# Designing a minibinder against phycoerythrobilin:ferredoxin oxidoreductase

The surface covered on this cyanobacterial phycoerythrobilin:ferredoxin oxidoreductase comprised its N-terminal strand, a largely hydrophobic helical face on one side, and a patch of aromatic and acidic residues on the other. The 64-residue starting binder laid its helix against that face and paired its first strand with the target's.

Target sequence: MLNFVINPRTCYDLPFFGADLVTLPNGHLLALDLQPVDRGDRLHTEAVWPELLTIFERWKQALPDGGPIPEEAQPYFSPGFLWTRIPLGAEGDALIDAVIRPAFQEYLQMYLKLEASASPVSAERSEQLLAGQKRYTRYRAEKDPARGMLSRFYGSEWTEAYIHDVLFDLESQSV

Starting binder: MNERLRRIAEMLIEQTADSLKLPVKLNLVLDLPDGDPEAIHFTARPSDDGTTVTPRTIIERIPR

Every structure and outcome here was computed, and none was measured. Each round altered the reference, meaning the best design so far, and was judged against it.

## The binder's sheet and helix

Round 1 made the substitution P46A, which was superior by the score and became the reference. Neither side chain at this second-strand position held a steady target contact. The binder's neighbouring Arg45 gained a salt bridge to target Asp169, while its Ile62 left target Tyr154 and Trp158. Removing proline may have relaxed the strand.

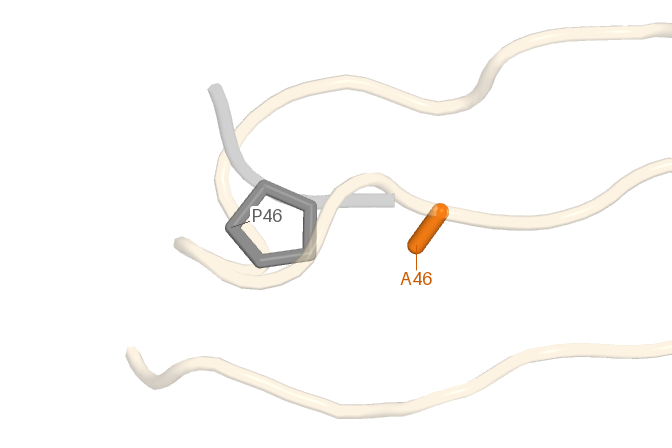
P46A, with the old binder overlaid on the new pose and no target residue near enough to draw; close-ups show old side chains gray, new ones orange and target residues blue. The close-ups each come from a single predicted structure, whose polar contacts are dashed; the text goes by what most predictions agree on, which may be fewer bonds.

In round 2, M1Y/V29N lowered predicted affinity. Binder Tyr1 kept methionine's contacts with target His28 and Ile96 and added a hydrogen bond to Thr23. On the first strand, Asn29 preserved backbone pairing but lost valine's packing against target Met1 and Tyr162, a plausible cost, although neither substitution was tested alone.

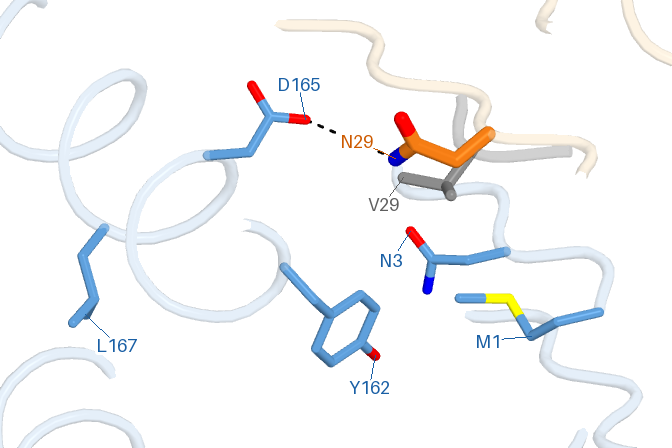
V29N beside target Met1, Asn3 and Tyr162.

R4Y/L12V, in round 3, was predicted to be tolerated, leaving the reference unchanged. In the binder's helix, Tyr4 gave up arginine's salt bridges to target Asp93 and Asp97, and the shorter Val12 still reached Phe4 and Phe104 but not Leu108. Binder Arg7 picked up Asp97 and Thr16 picked up Leu108, perhaps compensating.

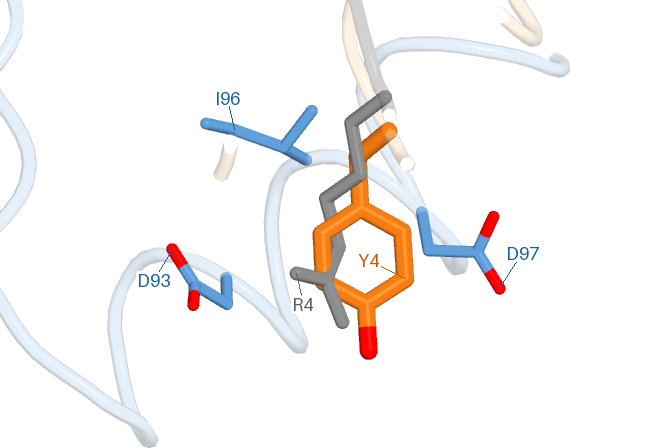
R4Y with target Asp93, Ile96 and Asp97.

Round 4 tried R56M, whose predicted effect was neutral, and it was not kept. This third-strand position had no steady target contact with either side chain. Elsewhere, binder Arg45 lost its salt bridge while His41 and Ile62 gained packing.

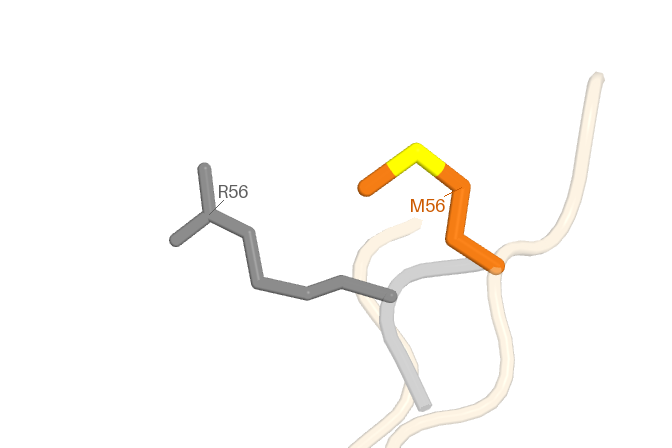
R56M, with the old binder overlaid on the new pose and no target residue close enough to show.

With D31N in round 5, the binder was less likely to bind, by the model. Asparagine kept aspartate's backbone pairing and packing with target Met1, so local contacts did not explain the decline. The salt bridge from binder Arg45 disappeared, but it had also done so without penalty in round 4.

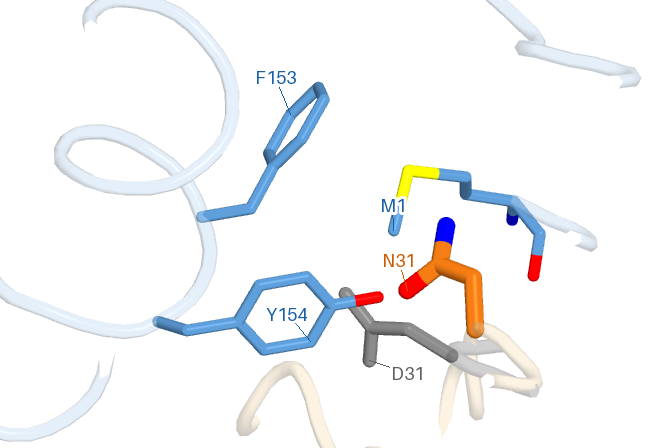
D31N near target Met1, Phe153 and Tyr154.

## The paired strands and their surroundings

Round 6 introduced K25S/P37Y, and predicted affinity was far higher, making this the reference. Binder Ser25 replaced lysine's salt bridge to target Asp169 with a hydrogen bond, and its backbone paired with Val5 instead of Asn7. On the second strand, Tyr37 reached target Tyr154, where proline had made no steady contact. The pose shifted, bringing binder Gln15 and Thr16 against target Leu108. The gain may reflect this reseating, and cannot be assigned to either substitution alone.

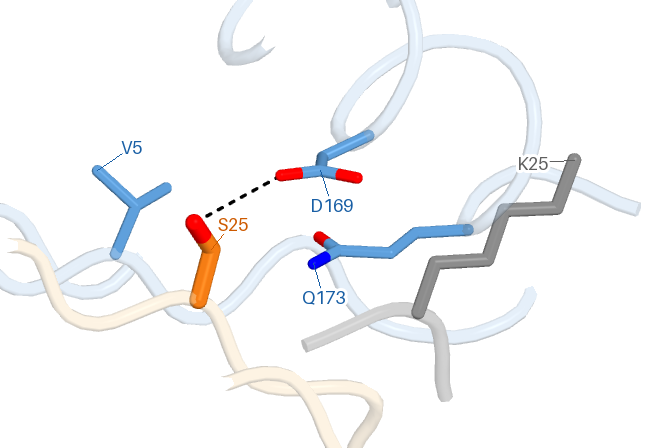
K25S with target Val5, Asp169 and Gln173, the old binder overlaid on the new pose.

I13V, in round 7, scored level with the reference and was set aside. Isoleucine at this helix position had no steady target contact and valine only grazed target Phe4, so little was apparently at stake.

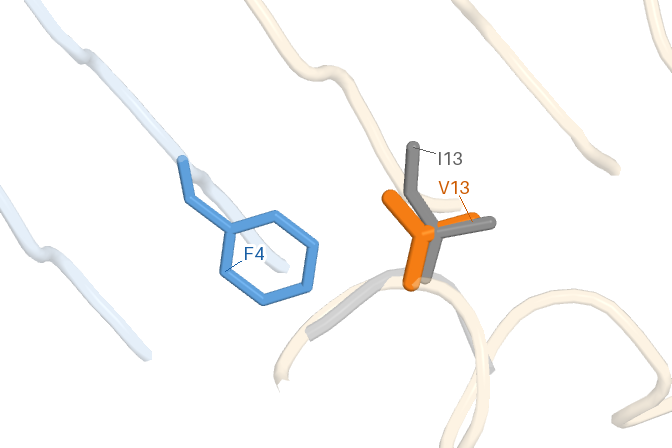
I13V next to target Phe4.

Round 8's L26R was predicted to be severely damaging. On the pairing strand, binder Leu26 had rested against target Leu2 and Phe4; arginine kept only Phe4. The pose moved, and binder Met1 lost target His28 and Ile96. A charged group was probably hard to accommodate among these hydrophobic side chains.

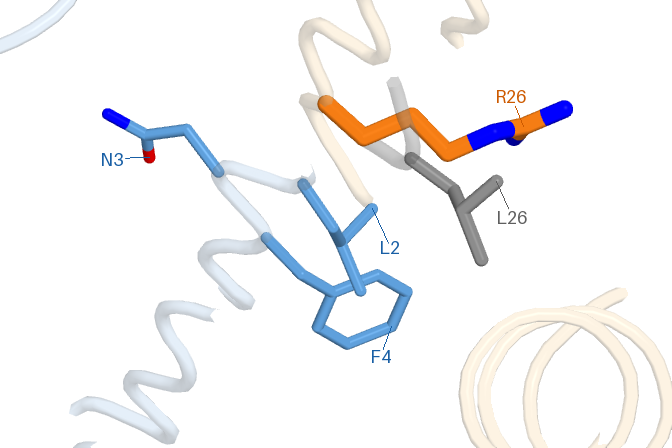
L26R against target Leu2, Asn3 and Phe4.

In round 9, L22Y left predicted affinity essentially unchanged and was not adopted. At the start of the binder's first strand, tyrosine retained leucine's contacts with target Ile6, Tyr111 and Glu115, adding Pro8 and a hydrogen bond to Glu115. The site evidently had room for a ring without rewarding it.

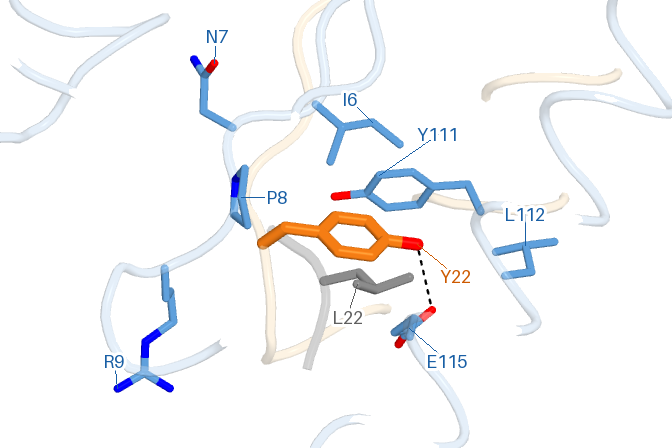
L22Y among target Ile6, Pro8, Tyr111 and Glu115.

## The aromatic patch and the far end of the helix

Round 10 brought I62R, which was far inferior by the score. Binder Ile62, on the third strand, had lain against target Trp158, whereas arginine contacted Tyr154. Binder Val29 also lost Trp158, and Tyr37 lost Tyr154, suggesting that the long, charged side chain disturbed packing across the aromatic patch.

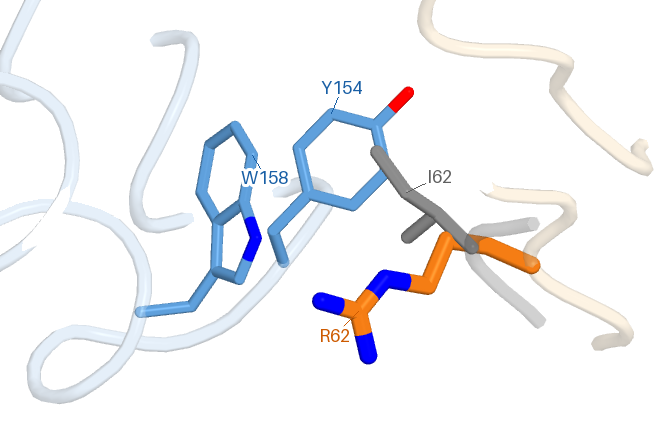
I62R with target Tyr154 and Trp158.

The predicted effect of Q15V, in round 11, was strongly negative. Valine kept glutamine's contact with target Leu108 and added Leu112, but binder Thr16 lost Leu108, and Lys21 lost target Tyr12 and a hydrogen bond to the Glu115 backbone. A β-branched residue, generally unfavourable in helices, may have unsettled the helix end and following loop.

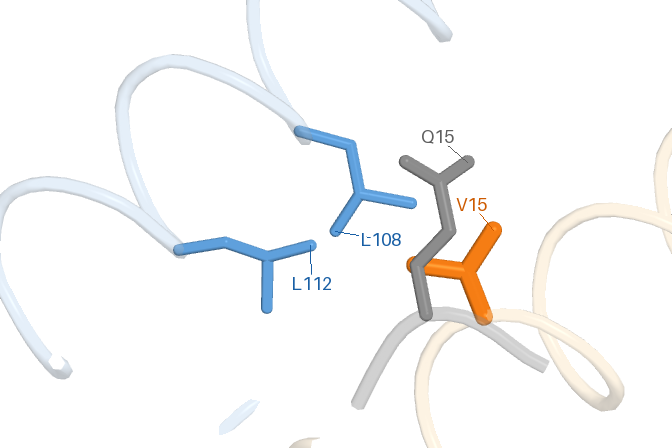
Q15V facing target Leu108 and Leu112.

## The strand edge and flanking sites

P23N, in round 12, was predicted to be advantageous and became the reference. Binder Pro23 had paired with the backbone of target Asn7 and touched Pro8, Arg9 and Gln173. Asparagine kept the pairing and traded those contacts for packing and another hydrogen bond at Asn7. Binder Lys21 gained a backbone hydrogen bond with target Arg9, so the benefit may have come from more extensive strand pairing, despite Tyr37 leaving target Tyr154.

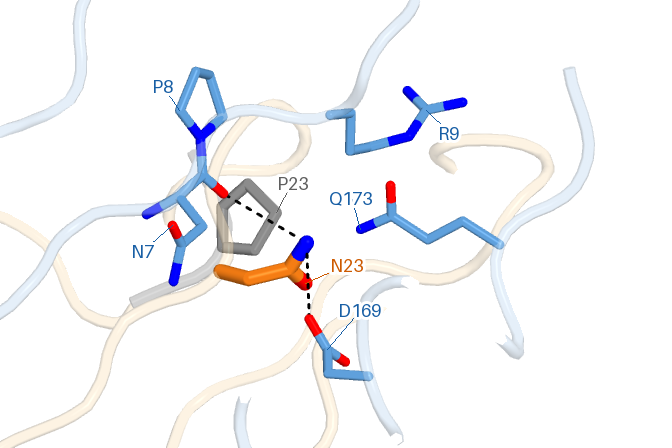
P23N alongside target Asn7, Pro8 and Arg9.

Round 13 tested I62F, which made binding neither more nor less likely, by the model, and was not retained. Binder Ile62 now touched target Tyr154, and phenylalanine touched Trp158 instead. Set beside the arginine result, this suggested that hydrophobic character mattered more than exact shape.

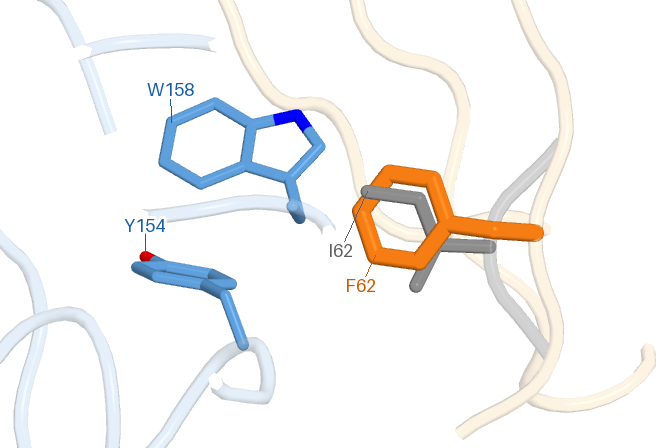
I62F by target Tyr154 and Trp158.

With S19T/N23L in round 14, predicted affinity was much lower. In the reference, the binder's loop residue Ser19 had hydrogen-bonded to target Glu115, and Asn23 to Asn7. The variant could not be placed reliably, so its contacts were unknown and neither substitution could be singled out.

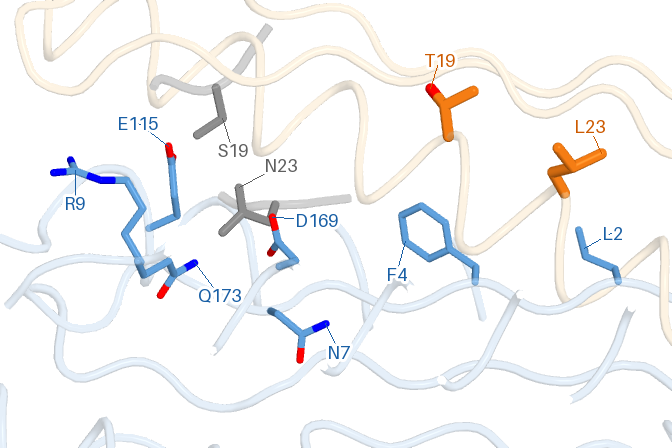
S19T/N23L overlaid on the earlier design's pose, near target Asn7, Arg9 and Glu115.

Round 15's R4Q was predicted to be tolerated but was not carried forward. Binder Gln4 kept the packing against target Asp93, Ile96 and Asp97, exchanging both salt bridges for a hydrogen bond to Asp97. As in round 3, binder Arg7 formed a salt bridge to Asp97, possibly making Arg4's charge dispensable.

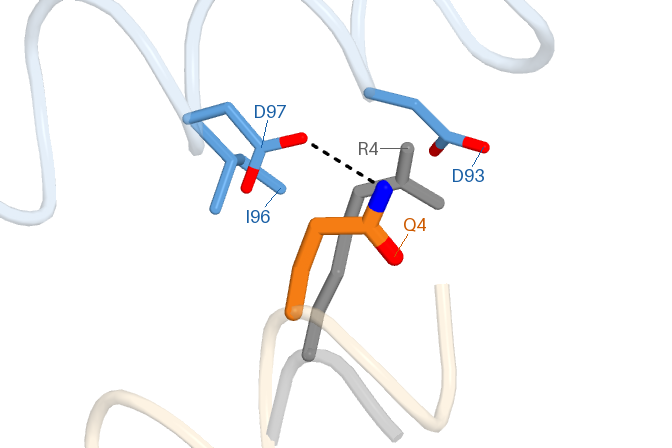
R4Q opposite target Asp93, Ile96 and Asp97.

In round 16, L22F tied with the reference by the score and was dropped. Phenylalanine kept all of leucine's partners and added target Leu112, while binder Asn23 lost its packing and extra hydrogen bond at target Asn7. These changes may have cancelled.

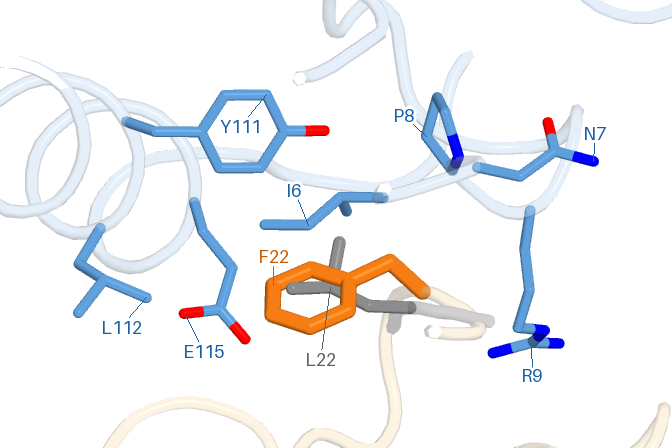
L22F among target Ile6, Pro8, Tyr111, Leu112 and Glu115.

H41V, in round 17, had no appreciable predicted effect, and the reference stood. Both side chains at this second-strand position leaned on target Tyr162, a contact that apparently did not require histidine.

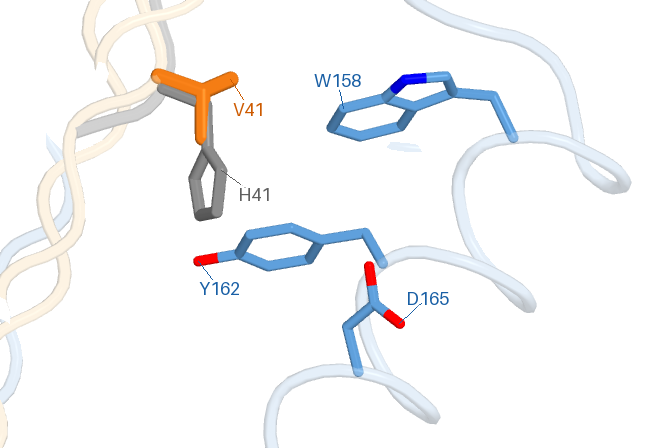
H41V near target Trp158, Tyr162 and Asp165.

Round 18 combined A9G/L22Y, again leaving predicted affinity about the same, and was not kept. In the binder's helix, glycine skimmed target Leu2 as alanine had. Tyr22 matched leucine's contacts, this time without a hydrogen bond to target Glu115, and binder Asn23 loosened its hold on target Asn7.

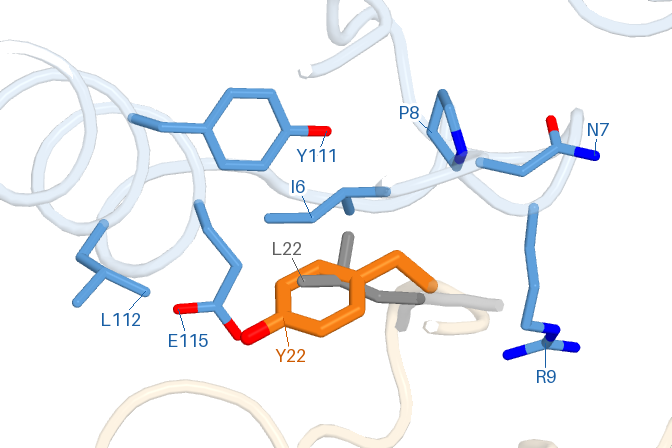
L22Y with target Ile6, Pro8, Tyr111 and Glu115.

## The whole interface

The best design was that of round 12, carrying P23N/K25S/P37Y/P46A. It was far superior to the start by the score, with a confidently predicted interface.

Final binder: MNERLRRIAEMLIEQTADSLKLNVSLNLVLDLPDGDYEAIHFTARASDDGTTVTPRTIIERIPR

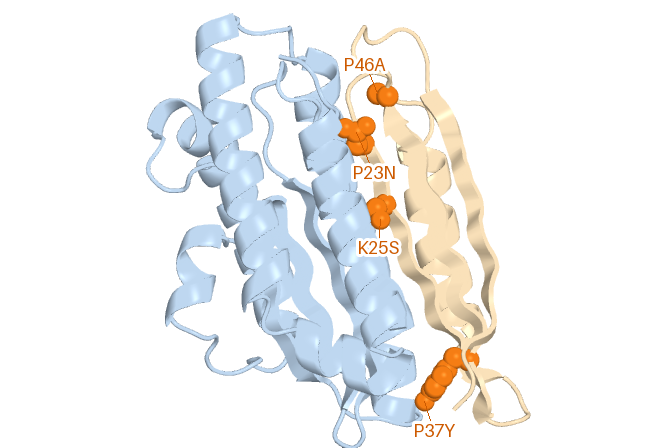
The final complex, with the target pale blue, the binder pale orange and side chains that differ from the start as orange spheres.

The predictions favour a binder strand paired along target Met1 to Arg9, with hydrophobic side chains, notably binder Leu26, covering target Leu2 and Phe4. They prefer asparagine to proline at binder position 23, and alanine to proline at 46. Ser25 and Tyr37 were favoured as a pair, although Tyr37 had no steady contact in the final model.

The binder's helix covered target Phe4, Phe104 and Leu108 through Ile8, Met11, Leu12, Gln15 and Thr16. The predictions favour glutamine over valine at binder position 15, and a hydrophobic residue at 62, facing target Tyr154 and Trp158. Position 22 accepted leucine or an aromatic ring, 41 accepted valine, and 4 did not need its charge. They argue against arginine at 26 or 62, asparagine at 31, and the combinations M1Y/V29N and S19T/N23L.